# A minibinder for a GNAT family acetyltransferase from Desulfobaculum bizertense

Target acetyltransferase: MSEQEHYVIRPALPRDIPVLIAMFNRTMPLVYKGIVPDELFPERLGIIATTLWREWTFVSVLHRATPGEALSLAEPPEHRGCGDPDGVGGLVHIVNDSHIGLLWLDDAFRGHGCGASLLDFAERHIAGTGHEEATLEVYAENTEAVKFYKHKGWKVSRRYVGEVGALVLAMHKELAG

Starting binder, 69 residues: MRRRLTRAEYLRAIRRLQEESPALPFSPEELREFIAAFTIEELYFVLKHAEEDVAEEATGKRRRRYRAF

A model of the two together, with the target as the first chain:
Amino acid sequence: MSEQEHYVIRPALPRDIPVLIAMFNRTMPLVYKGIVPDELFPERLGIIATTLWREWTFVSVLHRATPGEALSLAEPPEHRGCGDPDGVGGLVHIVNDSHIGLLWLDDAFRGHGCGASLLDFAERHIAGTGHEEATLEVYAENTEAVKFYKHKGWKVSRRYVGEVGALVLAMHKELAG
Amino acid sequence: MRRRLTRAEYLRAIRRLQEESPALPFSPEELREFIAAFTIEELYFVLKHAEEDVAEEATGKRRRRYRAF
């Protein structure tokens, strides 16, 4: 029998927040290269941290699980997700049941379809609340993210210069529902 | 702002803000761990933005407009 990694998406818990902050610290320099000046990283992290602190009930996390951990999906995830800081490697934050505020993946979780899993999860959640459209915003210079969203059927609706001086694309997708 | 706060002062300020919010995500141990995840400069921005959010919530204003990350 081959052994393979499993990924689960579960509601965030308050104890996930420091783990997610560590993830952002590892990944922000790579994601923001050429987009957000390094001197603005402390403020960017402050905004992200405040968002997680006050909005954690609207956050879901992506957790890597062993086959044994995956078998306990019917139980609360607190015992397994919180005991292995290397297991949490992504999040999605859904705002007003219609907008994706954050969708972020640790570098170590790339190449396994985890980004698509988080996006599909968010789209299904938003559609399940009765919204016919989902929205998000992304830096235009984050070309890998823009390409990913376009591949997933998202379209640009508006462009503007954001609060860090970088061009932002407002994107939307009509949901099947 | 001319005076920088100590970590203990940030902890007390953030704890107070948490008590003013309907959502209290952190136990005392979790709050210390949260605070420890940041540099002093980062804590300045955490407190600044948290104070702004709490003030907006108290006035009944809409949540902050969307932003790119």

The site centred on a helical face of the target, where I17, I21, L45, A49 and W53 offered nonpolar surface near the charged E43, R54 and E55. The binder laid its helices and loops across this face, and its C-terminal tail reached toward target strands carrying H99, L102, E137 and Y139. All structures and effects on binding described here were computed, not measured.

## The first loop, the tail and helix 3

The first candidate combined L24K, F26W and Y66R, and predicted affinity rose. In the binder's first loop, K24 met target W56, where leucine had made no lasting contact. W26 kept the phenylalanine's contacts with target P14, I17 and W53, and its larger ring also reached W56. In the tail, R66 stayed against target H99 but gave up V95 and a hydrogen bond to N96. Better coverage of W56 may explain the gain, though no replacement was tested alone. This became the parent sequence.

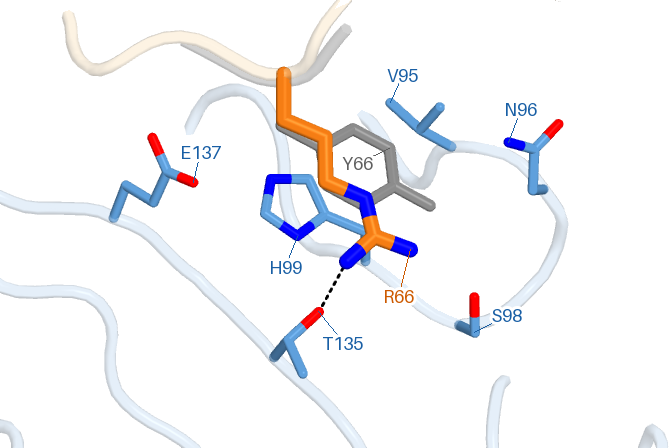
Y66R near target V95, N96 and H99, with the old side chain gray, the new one orange and target residues blue. Throughout, dashed lines are the polar contacts of just the one model drawn; a bond that most other predictions lack is treated as absent in the text.

With R67S in the tail, predicted affinity was lower. Arginine had lain against target I47 and formed a salt bridge with E163, whereas serine only grazed its surroundings. Binder A68 also lost its backbone hydrogen bond to target R44. The long, charged side chain probably helped secure the tail, and it was retained.

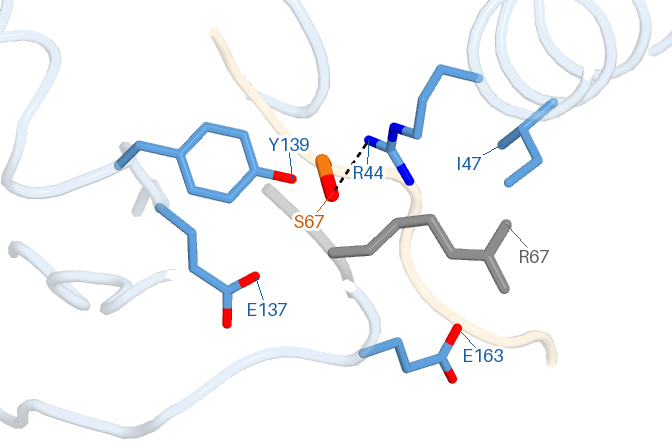
R67S with target R44, I47, E137, Y139 and E163.

The modelled interface improved with A23M and E42Q. Loop residue 23 had scarcely reached target R54, but methionine lay against both W53 and R54. On helix 3, Q42 kept its contact with target L45, left P42 and hydrogen-bonded to N25. Either the added nonpolar surface or the neutral amide could have been responsible, and both entered the parent sequence.

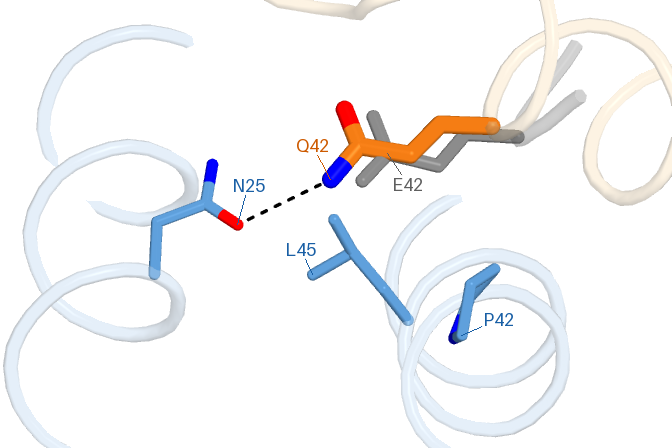
E42Q with target N25, P42 and L45.

H49F, on helix 3, made predicted affinity fall sharply. Phenylalanine touched the same target residues as histidine (E43, G46, I47 and T50) but could not hydrogen-bond to E43. The salt bridge from binder K48 to that glutamate also disappeared. This suggested that the carboxylate needed a polar partner, and histidine stayed.

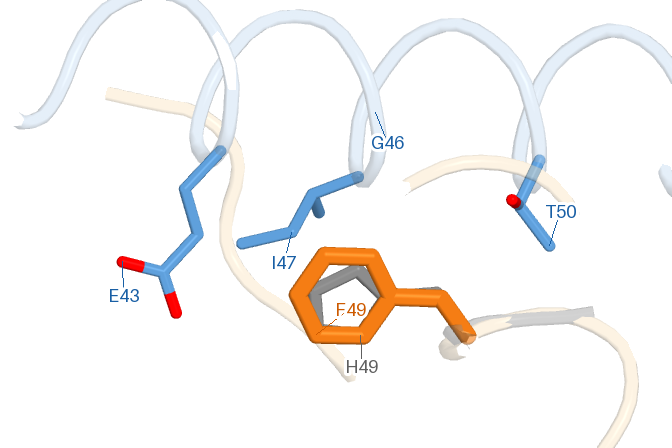
H49F with target E43, G46, I47 and T50.

Pairing F45N with A68W left predicted affinity about the same. On helix 3, asparagine still met target P42 and E43. In the tail, tryptophan kept the backbone hydrogen bond to target R44 but traded alanine's neighbours, E137, Y139 and V168, for a patch including I48, L52, L102 and a hydrogen bond to H93. The replacements may each have been neutral or may have offset one another, and neither was kept.

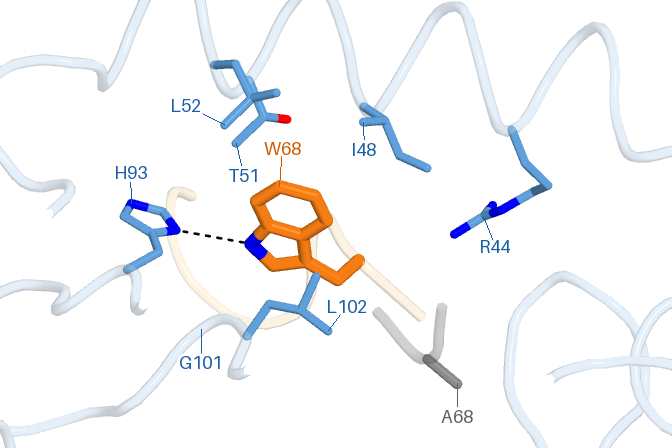
A68W with target R44, I48, T51, L52, H93, G101 and L102, the old binder superimposed on the new pose.

## The charged patch at target R54 and E55

The modelled interface deteriorated greatly with A50N, D53Q and R64L. On helix 3, N50 added hydrogen bonds to target T50 and R54, but Q53 lacked the charge for aspartate's salt bridge with R54. In the tail, arginine 64 had paired with target E55, hydrogen-bonded to N96 and rested on F58 and V95, while leucine found no stable partner. The lost charge pairs plausibly outweighed the new hydrogen bonds, and the candidate was dropped.

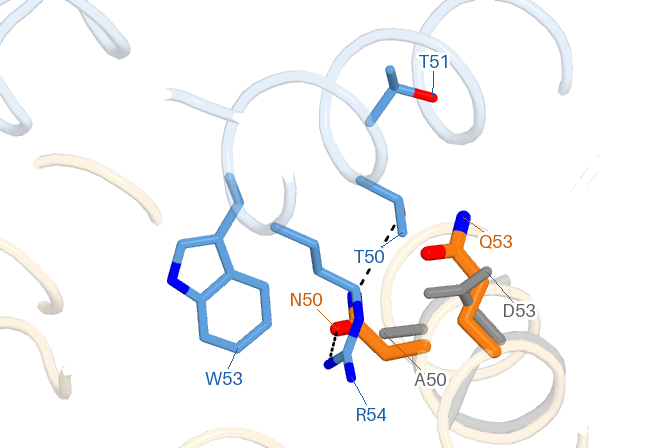
A50N and D53Q with target T50, T51, W53 and R54.

## The tail's tip and the helical face

A68S was expected to hurt binding and was set aside. Serine preserved the backbone hydrogen bond to target R44 and added a hydrogen bond to E137, but lost alanine's packing against E137, Y139 and V168. A polar bond apparently did not repay that loss.

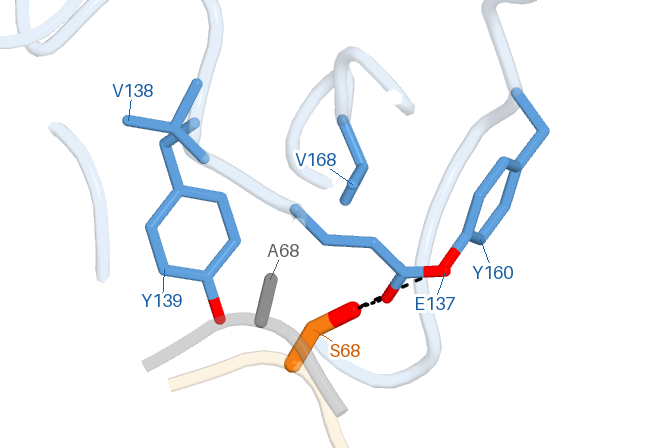
A68S with target E137, V138, Y139, Y160 and V168.

F45W and V54P, both on helix 3, gave much lower predicted affinity. Tryptophan met target P42 and E43 as phenylalanine had, and residue 54 remained at the fringe of target R54. However, the binder shifted, and its K48 and H49 lost their polar links to target E43. Proline lacks the backbone NH that a helix uses and was a likely culprit, though the bulkier ring could not be excluded. Neither was adopted.

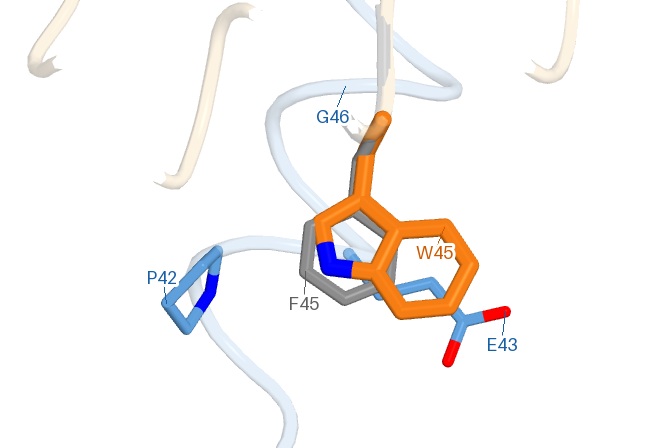
F45W with target P42, E43 and G46.

Predicted affinity also fell steeply for Q18W with F38W. On helix 1, W18 settled against target W53, which glutamine had only brushed. Loop residue F38 had fitted among target I21, L45 and A49, but tryptophan kept only A49. The binder moved, pulling its M23 and K24 away from target W53 and W56. One or both rings may have been too large for the original fit, so the parent sequence stood.

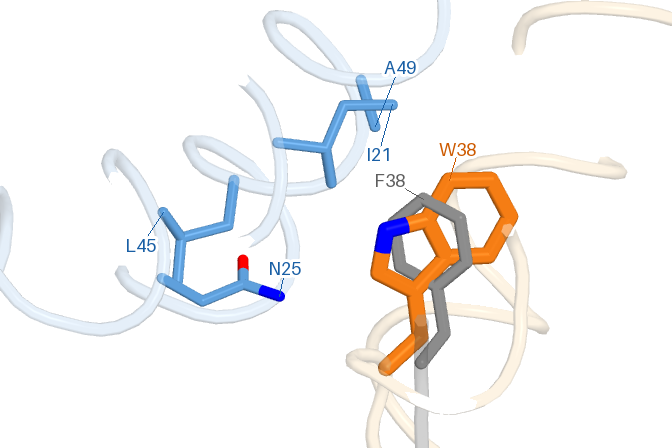
F38W with target I21, N25, L45 and A49.

The candidate carrying I14T, R62H and F69Y was expected to hurt binding severely and was discarded. The model could not place it reliably, so its new contacts were unknown. In the parent sequence, binder I14 had touched target W53, R62 had paired with target E55, and F69 had nestled against target I47, I48 and L102. The replacements made two hydrophobic side chains more polar and largely removed a charge, any of which might have mattered.

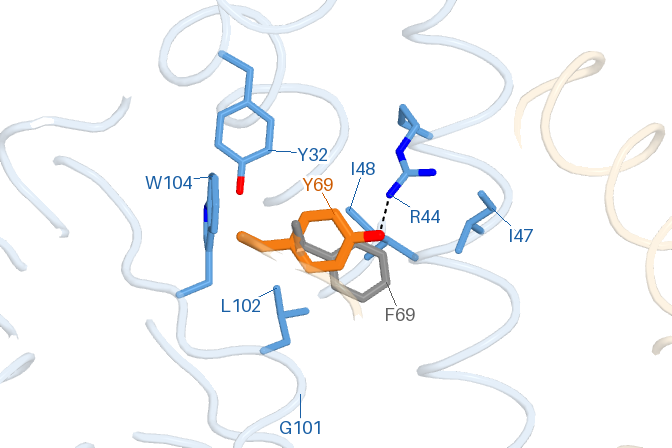
F69Y with target Y32, R44, I47, I48, G101, L102 and W104.

With A37Y, V54S and F69M, predicted affinity was again far lower, and the binding geometry was too uncertain to interpret. Tyrosine replaced a small helix 2 residue that had sat against target P18 and I21, serine replaced a peripheral valine, and flexible methionine replaced the terminal ring. This candidate and the previous one both altered F69, which suggested that it mattered without isolating it. None of these replacements was carried forward.

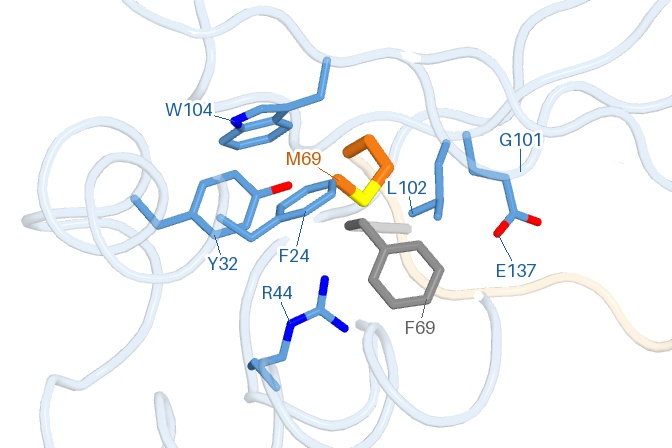
F69M with target F24, Y32, R44, G101, L102, W104 and E137.

A68F lowered predicted affinity and was not kept. Phenylalanine retained the backbone hydrogen bond to target R44 and the contacts with E137, Y139 and V168, and it added V138. These contacts did not explain the decline. Bulk alone was an incomplete answer, since tryptophan had been tolerated here alongside F45N, though against a different patch.

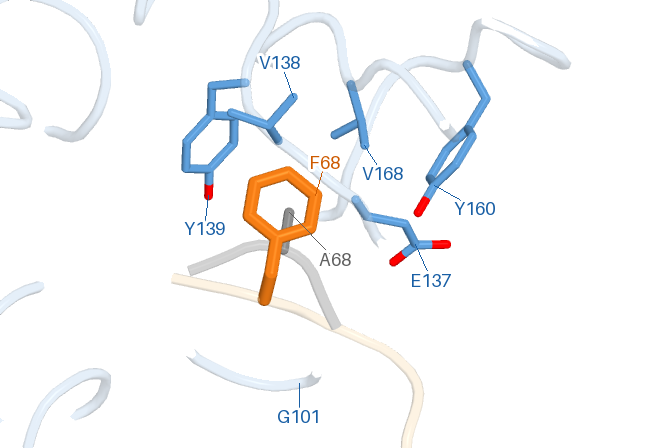
A68F with target G101, E137, V138, Y139, Y160 and V168.

## Around target W53, R54 and E43

Predicted affinity was higher with P22S, which joined the parent sequence. This first-loop proline had no persistent target contact, and serine only skimmed target R54. Binder D53 gained packing against that arginine, while binder S21 lost its hydrogen bond to it. The contacts gave no clear explanation, although removing proline may have let the loop settle more comfortably.

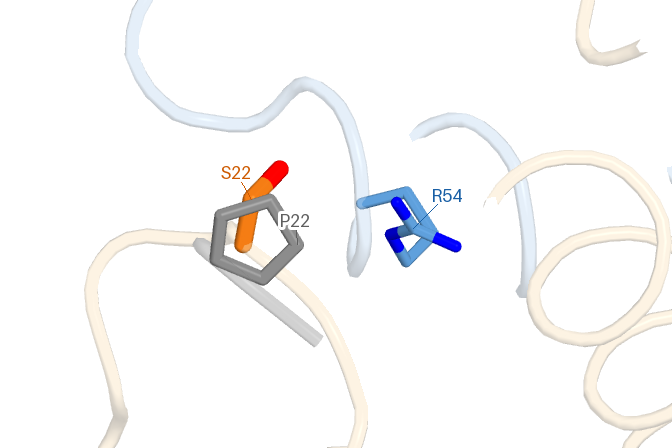
P22S with target R54.

When H49F and R67S were combined on this parent sequence, the modelled interface deteriorated. F49 again lacked histidine's hydrogen bond to target E43, and S67 gave up target I47 and the E163 salt bridge. The decline was milder than for H49F alone on the earlier parent. New contacts from binder S67 and F69, including backbone hydrogen bonds to target R44 and Y32, may have cushioned it. Neither replacement was retained.

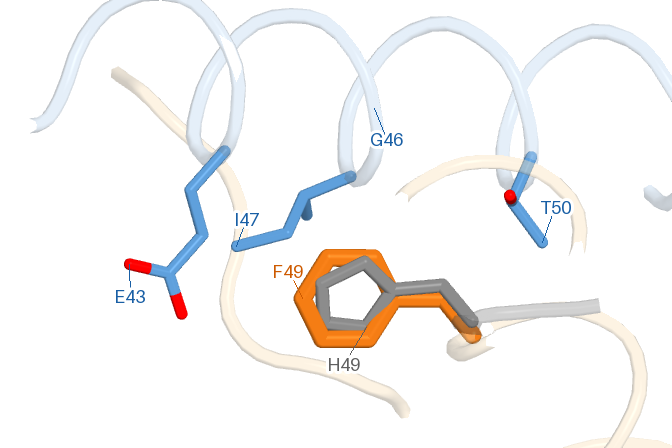
H49F with target E43, G46, I47 and T50.

I14F, on helix 1, left predicted affinity essentially unchanged. Phenylalanine rested on target W53 just as isoleucine had, so the ring seemed to add little, and isoleucine remained.

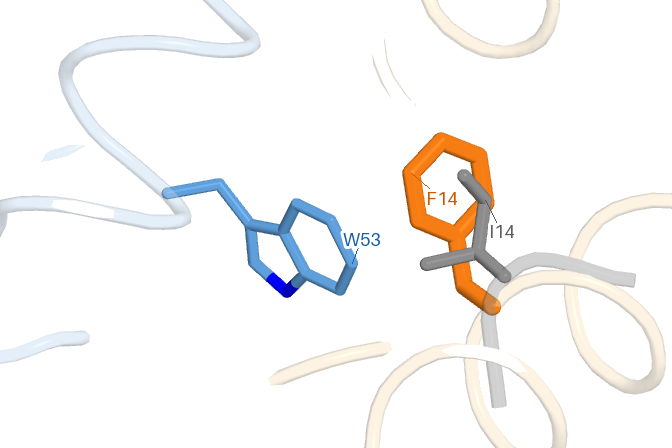
I14F with target W53.

## The resulting interface

The best design carried P22S, A23M, L24K, F26W, E42Q and Y66R. Its predicted affinity was far higher than the starting binder's, and its interface was modelled with confidence.

Final binder: MRRRLTRAEYLRAIRRLQEESSMKPWSPEELREFIAAFTIEQLYFVLKHAEEDVAEEATGKRRRRRRAF

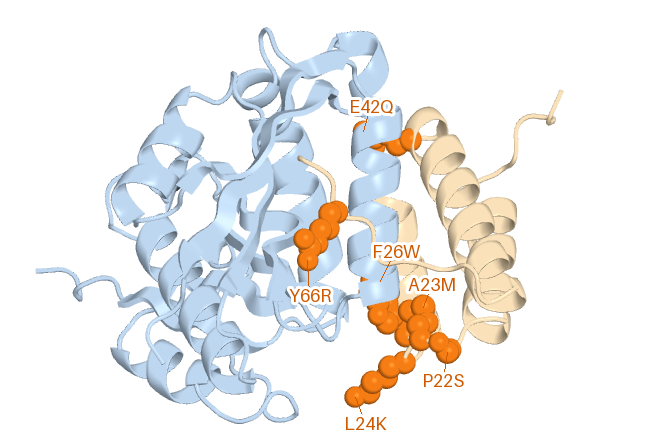
The whole final complex, with the target pale blue, the binder pale orange and side chains that differ from the start as orange spheres.

The predictions favored broad coverage of target W53 and W56, supplied by binder M23, K24 and W26, with isoleucine or phenylalanine at binder position 14. Binder F34, A37 and F38 covered the nonpolar strip of target I17, I21, L45 and A49, while F69 fitted against target I47, I48 and L102. Several of these preferences rested on combined replacements, so individual contributions remained uncertain.

Around that core, the predictions favored complementary polar groups. The best-supported were binder H49 as a hydrogen-bond donor to target E43, and binder R67 as a positive partner for target E163. The best design also set binder D53 and E57 against target R54, binder R62 and R64 against target E55, and binder Q42 against target N25. Serine was preferred to proline at binder position 22, and alanine to serine or phenylalanine at 68. The predictions argued against removing these polar partners and, more tentatively, against putting proline in helix 3, enlarging binder residues 37 and 38, or replacing the terminal phenylalanine.